Researcher: Which surface does this nanobody cover on the head decoration protein of Mycolicibacterium peregrinum?

Target: MSTDISVRSSSYQVEDRSWLVGTHGVDITPGITLDISKFTVVNGYIKSGQPLGKITATGLYGPYDNALSNGQEVCAGLLFSSVRAVDANGTALVKVGGARFIHGLVNTAKLPAAVDATGKADLPLIVWL

Starting binder: DVQLVESGGGLVQPGGSLRLSCAYSGSISSIVFMDWYRQAPGKERELVAGIKVGYDKYADSTNYADSVKGRFTISRDSAKNTVYLQMNSLKPEDTAVYYCNAVVYRDGEVYDYWGQGTQVTVSS

Predicted starting complex, target first:
């Protein structure tokens, strides 16, 4: 019998991983730390599928942005699971742990943000459908 | 279905080399990935190297785990339906069972096929 205390939370969020096709690569998702200050947080979360880039100076991850020159211009994966980016009081967190998806099949129409041809080339083991 | 047969494993001293082969056959026209994984005793299976298969005018794309970059090379001979893993400068930590994997995407469905594995032992 499951005691499902998530029902008591009213702030419960349904994970939308519709961008993921099949299960190939789901057990190969390196751990990362997000720099929350680099993201636009919507409803307290950063959505799975968000394209990511590694900030060279800090080793933290922000959104992929081909216009930058700090390391974020290289697409380093897609955020595997949505992460809460605010505390219980709604205050933005500073750093949050996550995982990056780097190998498998992706439905590009379902991603929360577009990945350009340069970003797709940065992830050679993703099949972009 | 896709059938995969690995070969080329064995015992080798540190610093030595081995070349693994994975012969693939069957319904191979929709393979999208050919990968090598390894699993050491008591450890999780890990990706070693992978090929995203290129068709027609497109070349294959390859990638490597950080632990093997510069030492291992994955390649594919499409005429022989064989994927190779050339392993140089072998270390005791490379000791594992090595598995070939093929991923097929066909008619909106994803299928995984695995070989039986081949043992690589790096020991003095």
């Amino acid at each position: 019998m499951s005691t499902d205390i998530s029902v008591r939370s009213s702030s419960y969020q349904v994970e939308d991983r519709s961008w993921l096709v099949g299960t190939h690569g789901v057990d190969i998702t390196p751990g990362i730390t997000l720099d929350i200050s680099k993201f636009t947080v919507v409803n307290g979360y950063i959505k799975s599928g968000q394209p990511l880039g590694k900030i060279t100076a800090t080793g933290l991850y922000g959104p992929y942005d081909n216009a930058l020159s700090n390391g974020q211009e290289v697409c380093a994966g897609l955020l595997f699971s949505s992460v809460r980016a605010v505390d219980a009081n709604g205050t933005a967190l500073v750093k949050v742990g996550g995982a990056r998806f780097i190998h498998g099949l992706v439905n590009t129409a379902k991603l929360p943000a577009a990945v350009d041809a340069t970003g797709k080339a940065d992830l050679p083991l993703i099949v972009w459908l | 279905d896709v059938q995969l047969v690995e070969s080329g494993g064995g015992l080798v001293q540190p610093g030595g080399s081995l070349r693994l082969s994975c012969a693939y056959s069957g319904s191979i026209s929709s393979i999208v990935f050919m990968d090598w994984y390894r699993q050491a005793p008591g450890k999780e299976r890990e990706l070693v190297a992978g090929i995203k298969v290129g068709y027609d005018k497109y070349a294959d794309s390859t990638n490597y785990a950080d632990s093997v970059k510069g030492r291992f090379t994955i390649s594919r001979d499409s005429a022989k339906n064989t994927v190779y893993l050339q392993m140089n400068s072998l270390k005791p930590e490379d000791t594992a069972v090595y598995y070939c994997n093929a991923v097929v995407y066909r008619d909106g469905e994803v299928y995984d096929y695995w070989g039986q594995g081949t043992q690589v032992t790096v020991s003095s």

Modeller: It covers a largely nonpolar patch formed by the target's loops and strands, including L105, L125 and V127, with H24 and H103 offering hydrogen bonds. Numbering is sequential along each chain. All structures and binding effects here are predictions, not experimental findings.

Researcher: What does V to Y at position 110 in the binder's CDR3 do?

Modeller: The valine rests against the target's V21, G22 and L105. Predicted binding is greatly reduced, and no reliable pose emerges. The ring may be too bulky here.

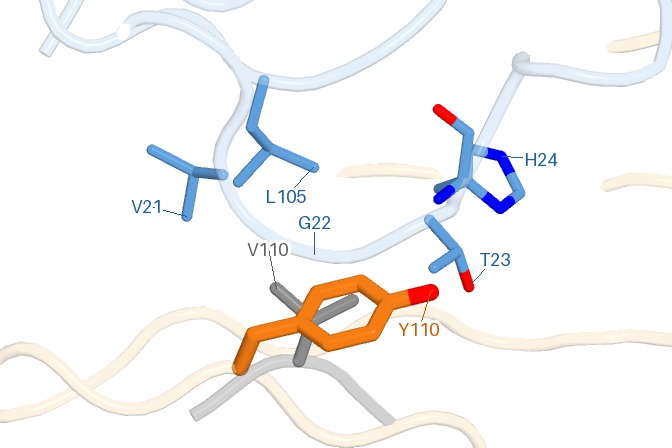
V to Y at position 110 near target V21, G22, H24 and L105, with the old side chain gray, the new one orange and target residues blue. These views use one predicted model apiece and draw its polar contacts as dashes; the text counts only contacts that most of the models share.

Researcher: And V to I at position 110, against those same residues?

Modeller: This also ranks far worse, with the pose uncertain. Isoleucine adds only one carbon, so both substitutions suggest a tight size limit. Valine stays.

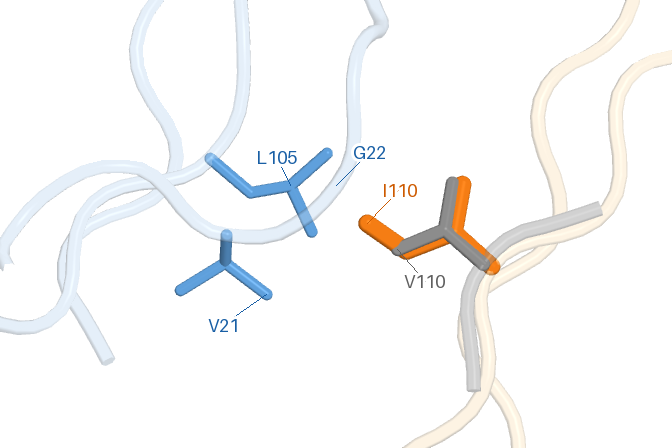
V to I at position 110, with target V21, G22 and L105.

Researcher: What about K to I at position 52 in CDR2?

Modeller: The lysine hydrogen-bonds to the backbone of target I126 and lies against V127. The substitution is predicted to be beneficial and enters the parent sequence. Isoleucine loses that bond but contacts target L125 and V127. The binder's V32 and Y55 also gain contact with V127, and its D35 packs against target H103. A branched hydrocarbon probably suits this nonpolar patch better than a flexible, charged chain.

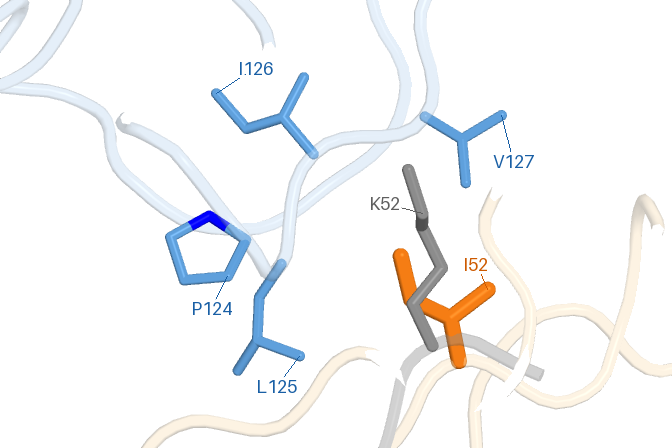
K to I at position 52, with target L125, I126 and V127.

Researcher: How does F to P at position 33 fare together with Y to F at position 105?

Modeller: In CDR1, F33 spans the target's H24, H103, G104, L105, L125 and V127, while Y105 in CDR3 meets target V21, L105 and L129. The pair is predicted to be strongly deleterious, leaving no dependable pose. Proline removes a central ring and constrains the backbone, while phenylalanine lacks tyrosine's hydroxyl. Either could be responsible.

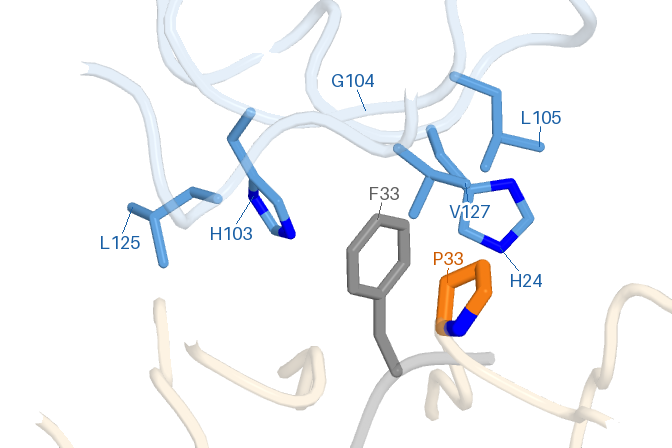
F to P at position 33, with target H24, H103, L105 and V127.

Researcher: What happens with G to Y at position 50?

Modeller: This CDR2 glycine only grazes target L125. The design is predicted to bind much worse and cannot be placed confidently. There may be no room for a ring where glycine has just a hydrogen.

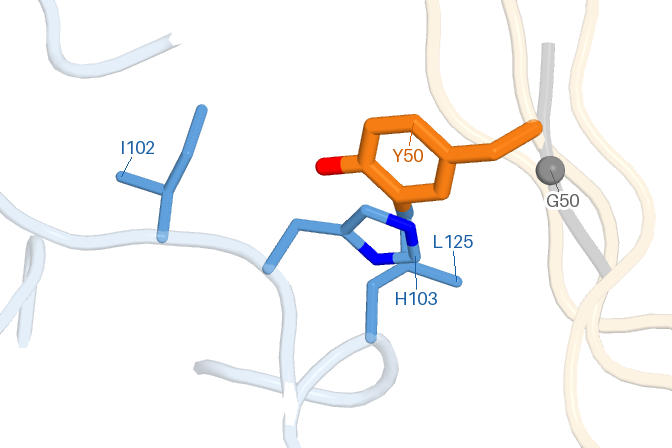
G to Y at position 50, with target I102, H103 and L125.

Researcher: And I to T at position 51 with N to H at position 101?

Modeller: Binder I51 brushes target L125, and binder N101 brushes target H24. Together the substitutions are predicted to be very harmful, and the binding mode becomes unclear. Such light contacts do not explain that, nor can either substitution be singled out.

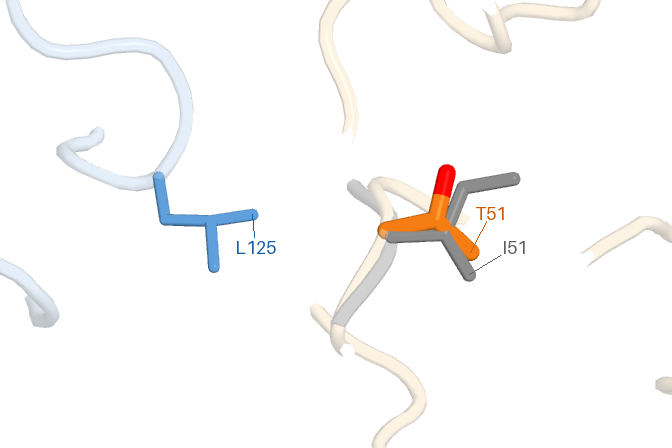
I to T at position 51 near target L125, with the variant overlaid on the earlier pose.

Researcher: What does Y to D at position 105 do?

Modeller: The tyrosine covers target V21, L105 and L129. Predicted binding is sharply reduced. Aspartate makes no lasting target contact, and binder V32 loses target V127. A short, charged side chain is probably a poor partner for those hydrocarbon groups.

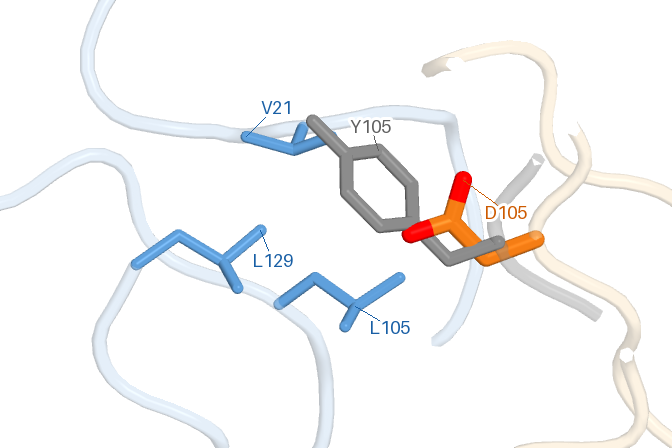
Y to D at position 105, with target V21, L105 and L129.

Researcher: How about Y to S at position 58?

Modeller: This CDR2 tyrosine leans on target V127 and W128 and hydrogen-bonds to the W128 backbone. The design ranks far worse. Serine has no stable hold on the target, and the binder's V32 and I52 both lose V127, suggesting that tyrosine helps seat its neighbours.

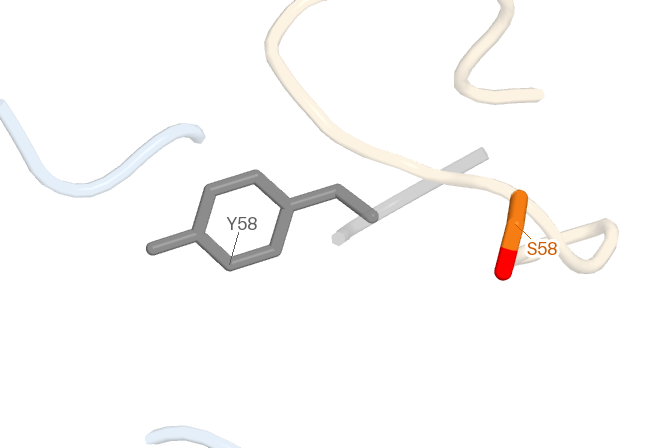
Y to S at position 58, with the old binder overlaid on the new pose and no target residue near enough to draw.

Researcher: And F to R at position 33 alone?

Modeller: That replaces the ring reaching from target H24 and H103 across to V127. It is predicted to be highly deleterious, with no trustworthy pose. Arginine would put charge in a largely nonpolar site and, like proline, probably cannot reproduce the ring's broad packing.

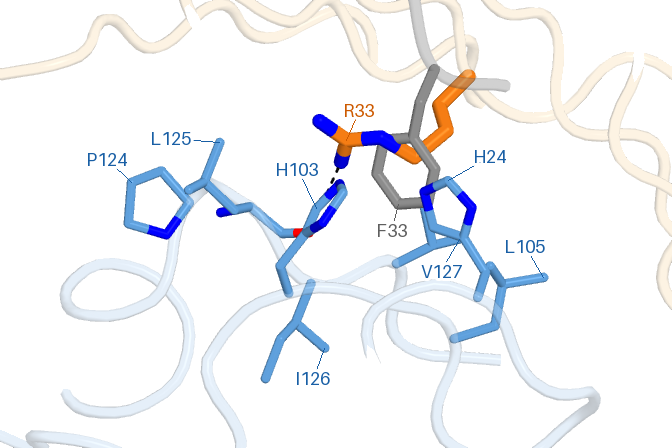
F to R at position 33, with target H24, H103, L105, L125 and V127.

Researcher: What about V to L at position 32?

Modeller: In the parent sequence, this CDR1 valine touches target V127. With leucine, the design is predicted to bind far worse and its placement is uncertain. The longer, differently branched chain may crowd the site.

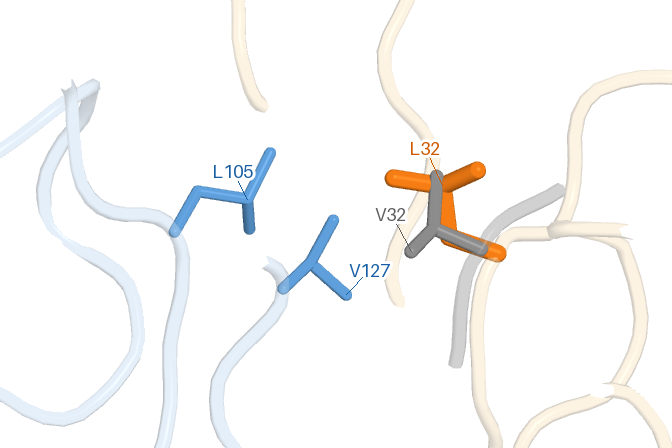
V to L at position 32, with target L105 and V127.

Researcher: How does Y to H at position 58 do with Y to T at position 105?

Modeller: The first tyrosine engages target V127 and W128, the second target V21, L105 and L129. Predicted binding is heavily reduced, with no convincing pose. Both replacements are smaller and may cover less surface, though their effects cannot be separated.

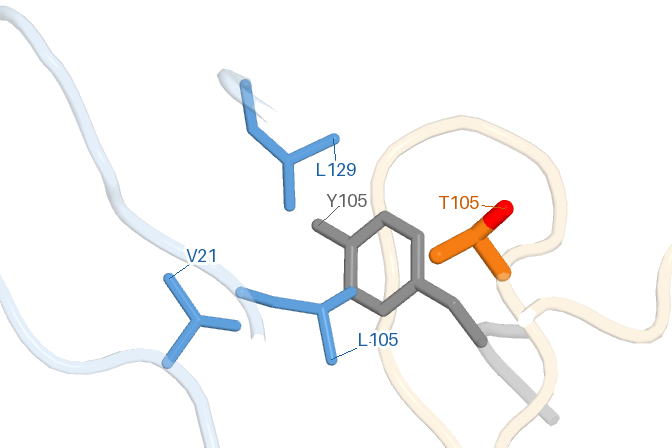
Y to T at position 105, with target V21, L105 and L129.

Researcher: And Y to L at position 58?

Modeller: Again, the tyrosine supplies packing and a hydrogen bond to the backbone of target W128. Leucine ranks much worse, leaving the pose unresolved. Taken with serine and histidine, this suggests that neither polarity nor nonpolar bulk alone replaces tyrosine.

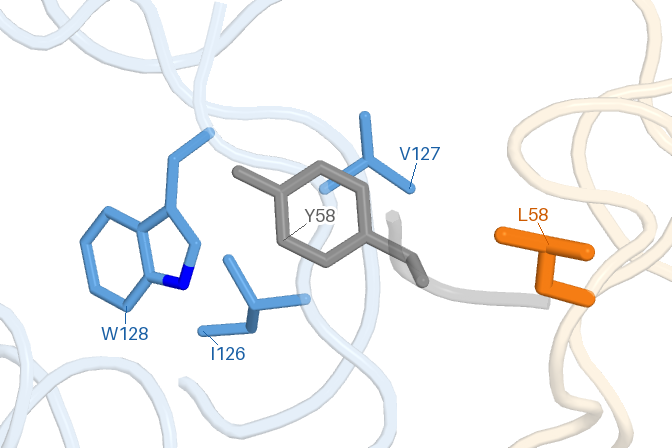
Y to L at position 58 near target I126, V127 and W128, with the variant overlaid on the earlier pose.

Researcher: What does V to T at position 103 do?

Modeller: This CDR3 valine sits against target H24. The substitution is predicted to be helpful and joins I52 in the parent sequence. Threonine keeps the packing and adds a hydrogen bond to H24, which binder D112 now packs against too. The likely advantage is a hydroxyl beside histidine with almost no change in shape.

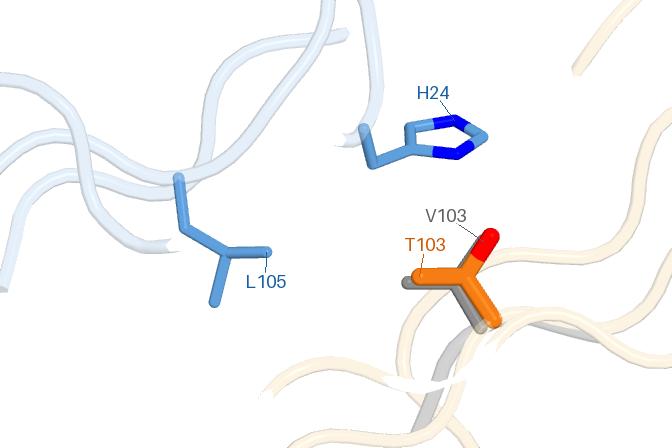
V to T at position 103, with target H24 and L105.

Researcher: And I to M at position 51 with K to E at position 57?

Modeller: Binder I51 skims target L125, while binder K57 has no consistent target contact. Predicted binding is improved, and both are carried forward. Methionine still only skims L125, and glutamate makes no persistent contact. Binder Y55 loses target L129, and binder Y58 stops packing against target W128. The contacts do not explain the gain, and neither substitution can be credited alone.

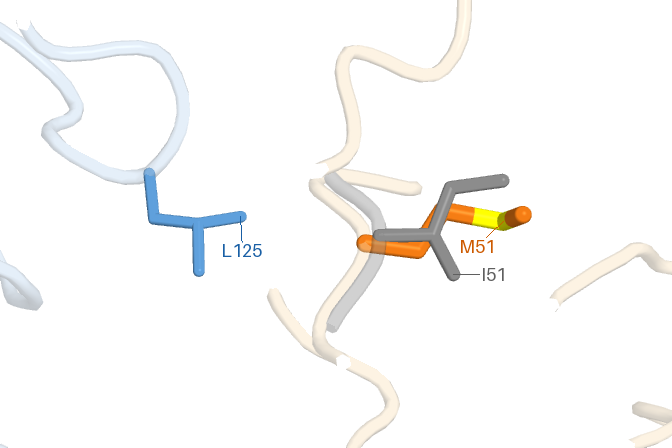
I to M at position 51, with target L125.

Researcher: What about Y to W at position 105 with D to Y at position 112?

Modeller: Binder Y105 lies on target V21, L105 and L129, and binder D112 touches and hydrogen-bonds to target H24. This design ranks far worse and lacks a reliable pose. Either larger side chain might disturb the fit, and removing aspartate may cost the bond.

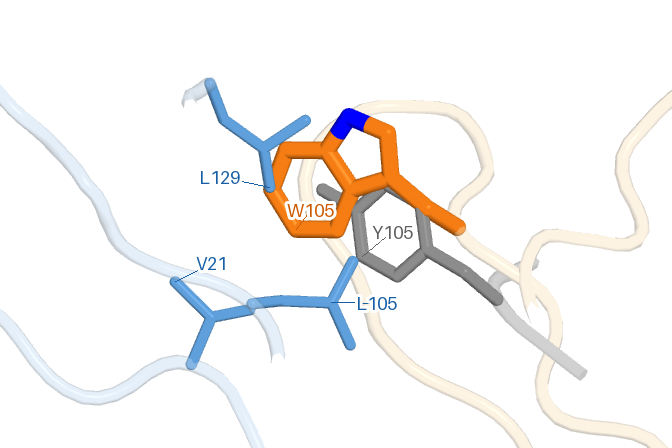
Y to W at position 105, with target V21, L105 and L129.

Researcher: Which design is best overall?

Modeller: The one carrying M51, I52, E57 and T103. It is predicted to bind far better than the start, with a confidently modelled interface.

Final binder: DVQLVESGGGLVQPGGSLRLSCAYSGSISSIVFMDWYRQAPGKERELVAGMIVGYDEYADSTNYADSVKGRFTISRDSAKNTVYLQMNSLKPEDTAVYYCNATVYRDGEVYDYWGQGTQVTVSS

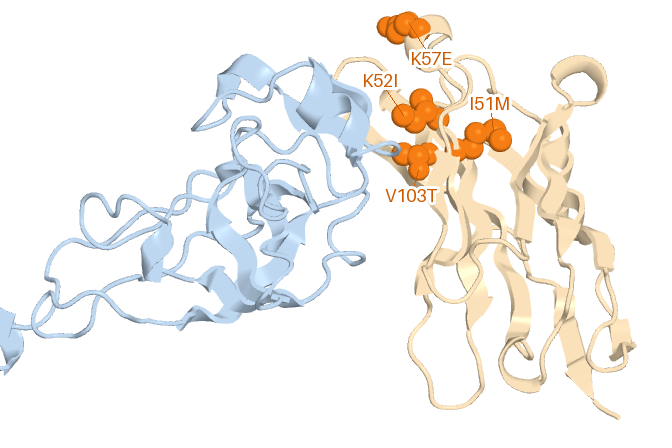
The final complex, with the target pale blue, the binder pale orange and side chains that differ from the start as orange spheres.

Researcher: What does this target want from a binder?

Modeller: The predictions favor close nonpolar packing with well-placed hydrogen bonds. Binder F33 supplies the central ring, I52 covers target L125 and V127, and tyrosines at binder positions 58 and 105 engage the target's C-terminal strand. Target H24 suits small polar partners, namely the binder's D35, T103 and D112. In the framework, Y37 and L47 cover target I28, while S61 and N63 meet target P124, though these positions are untested.

The predictions argue against enlarging binder V32, G50 or V110, putting charge at position 33 or 105, or replacing Y58 with a smaller side chain.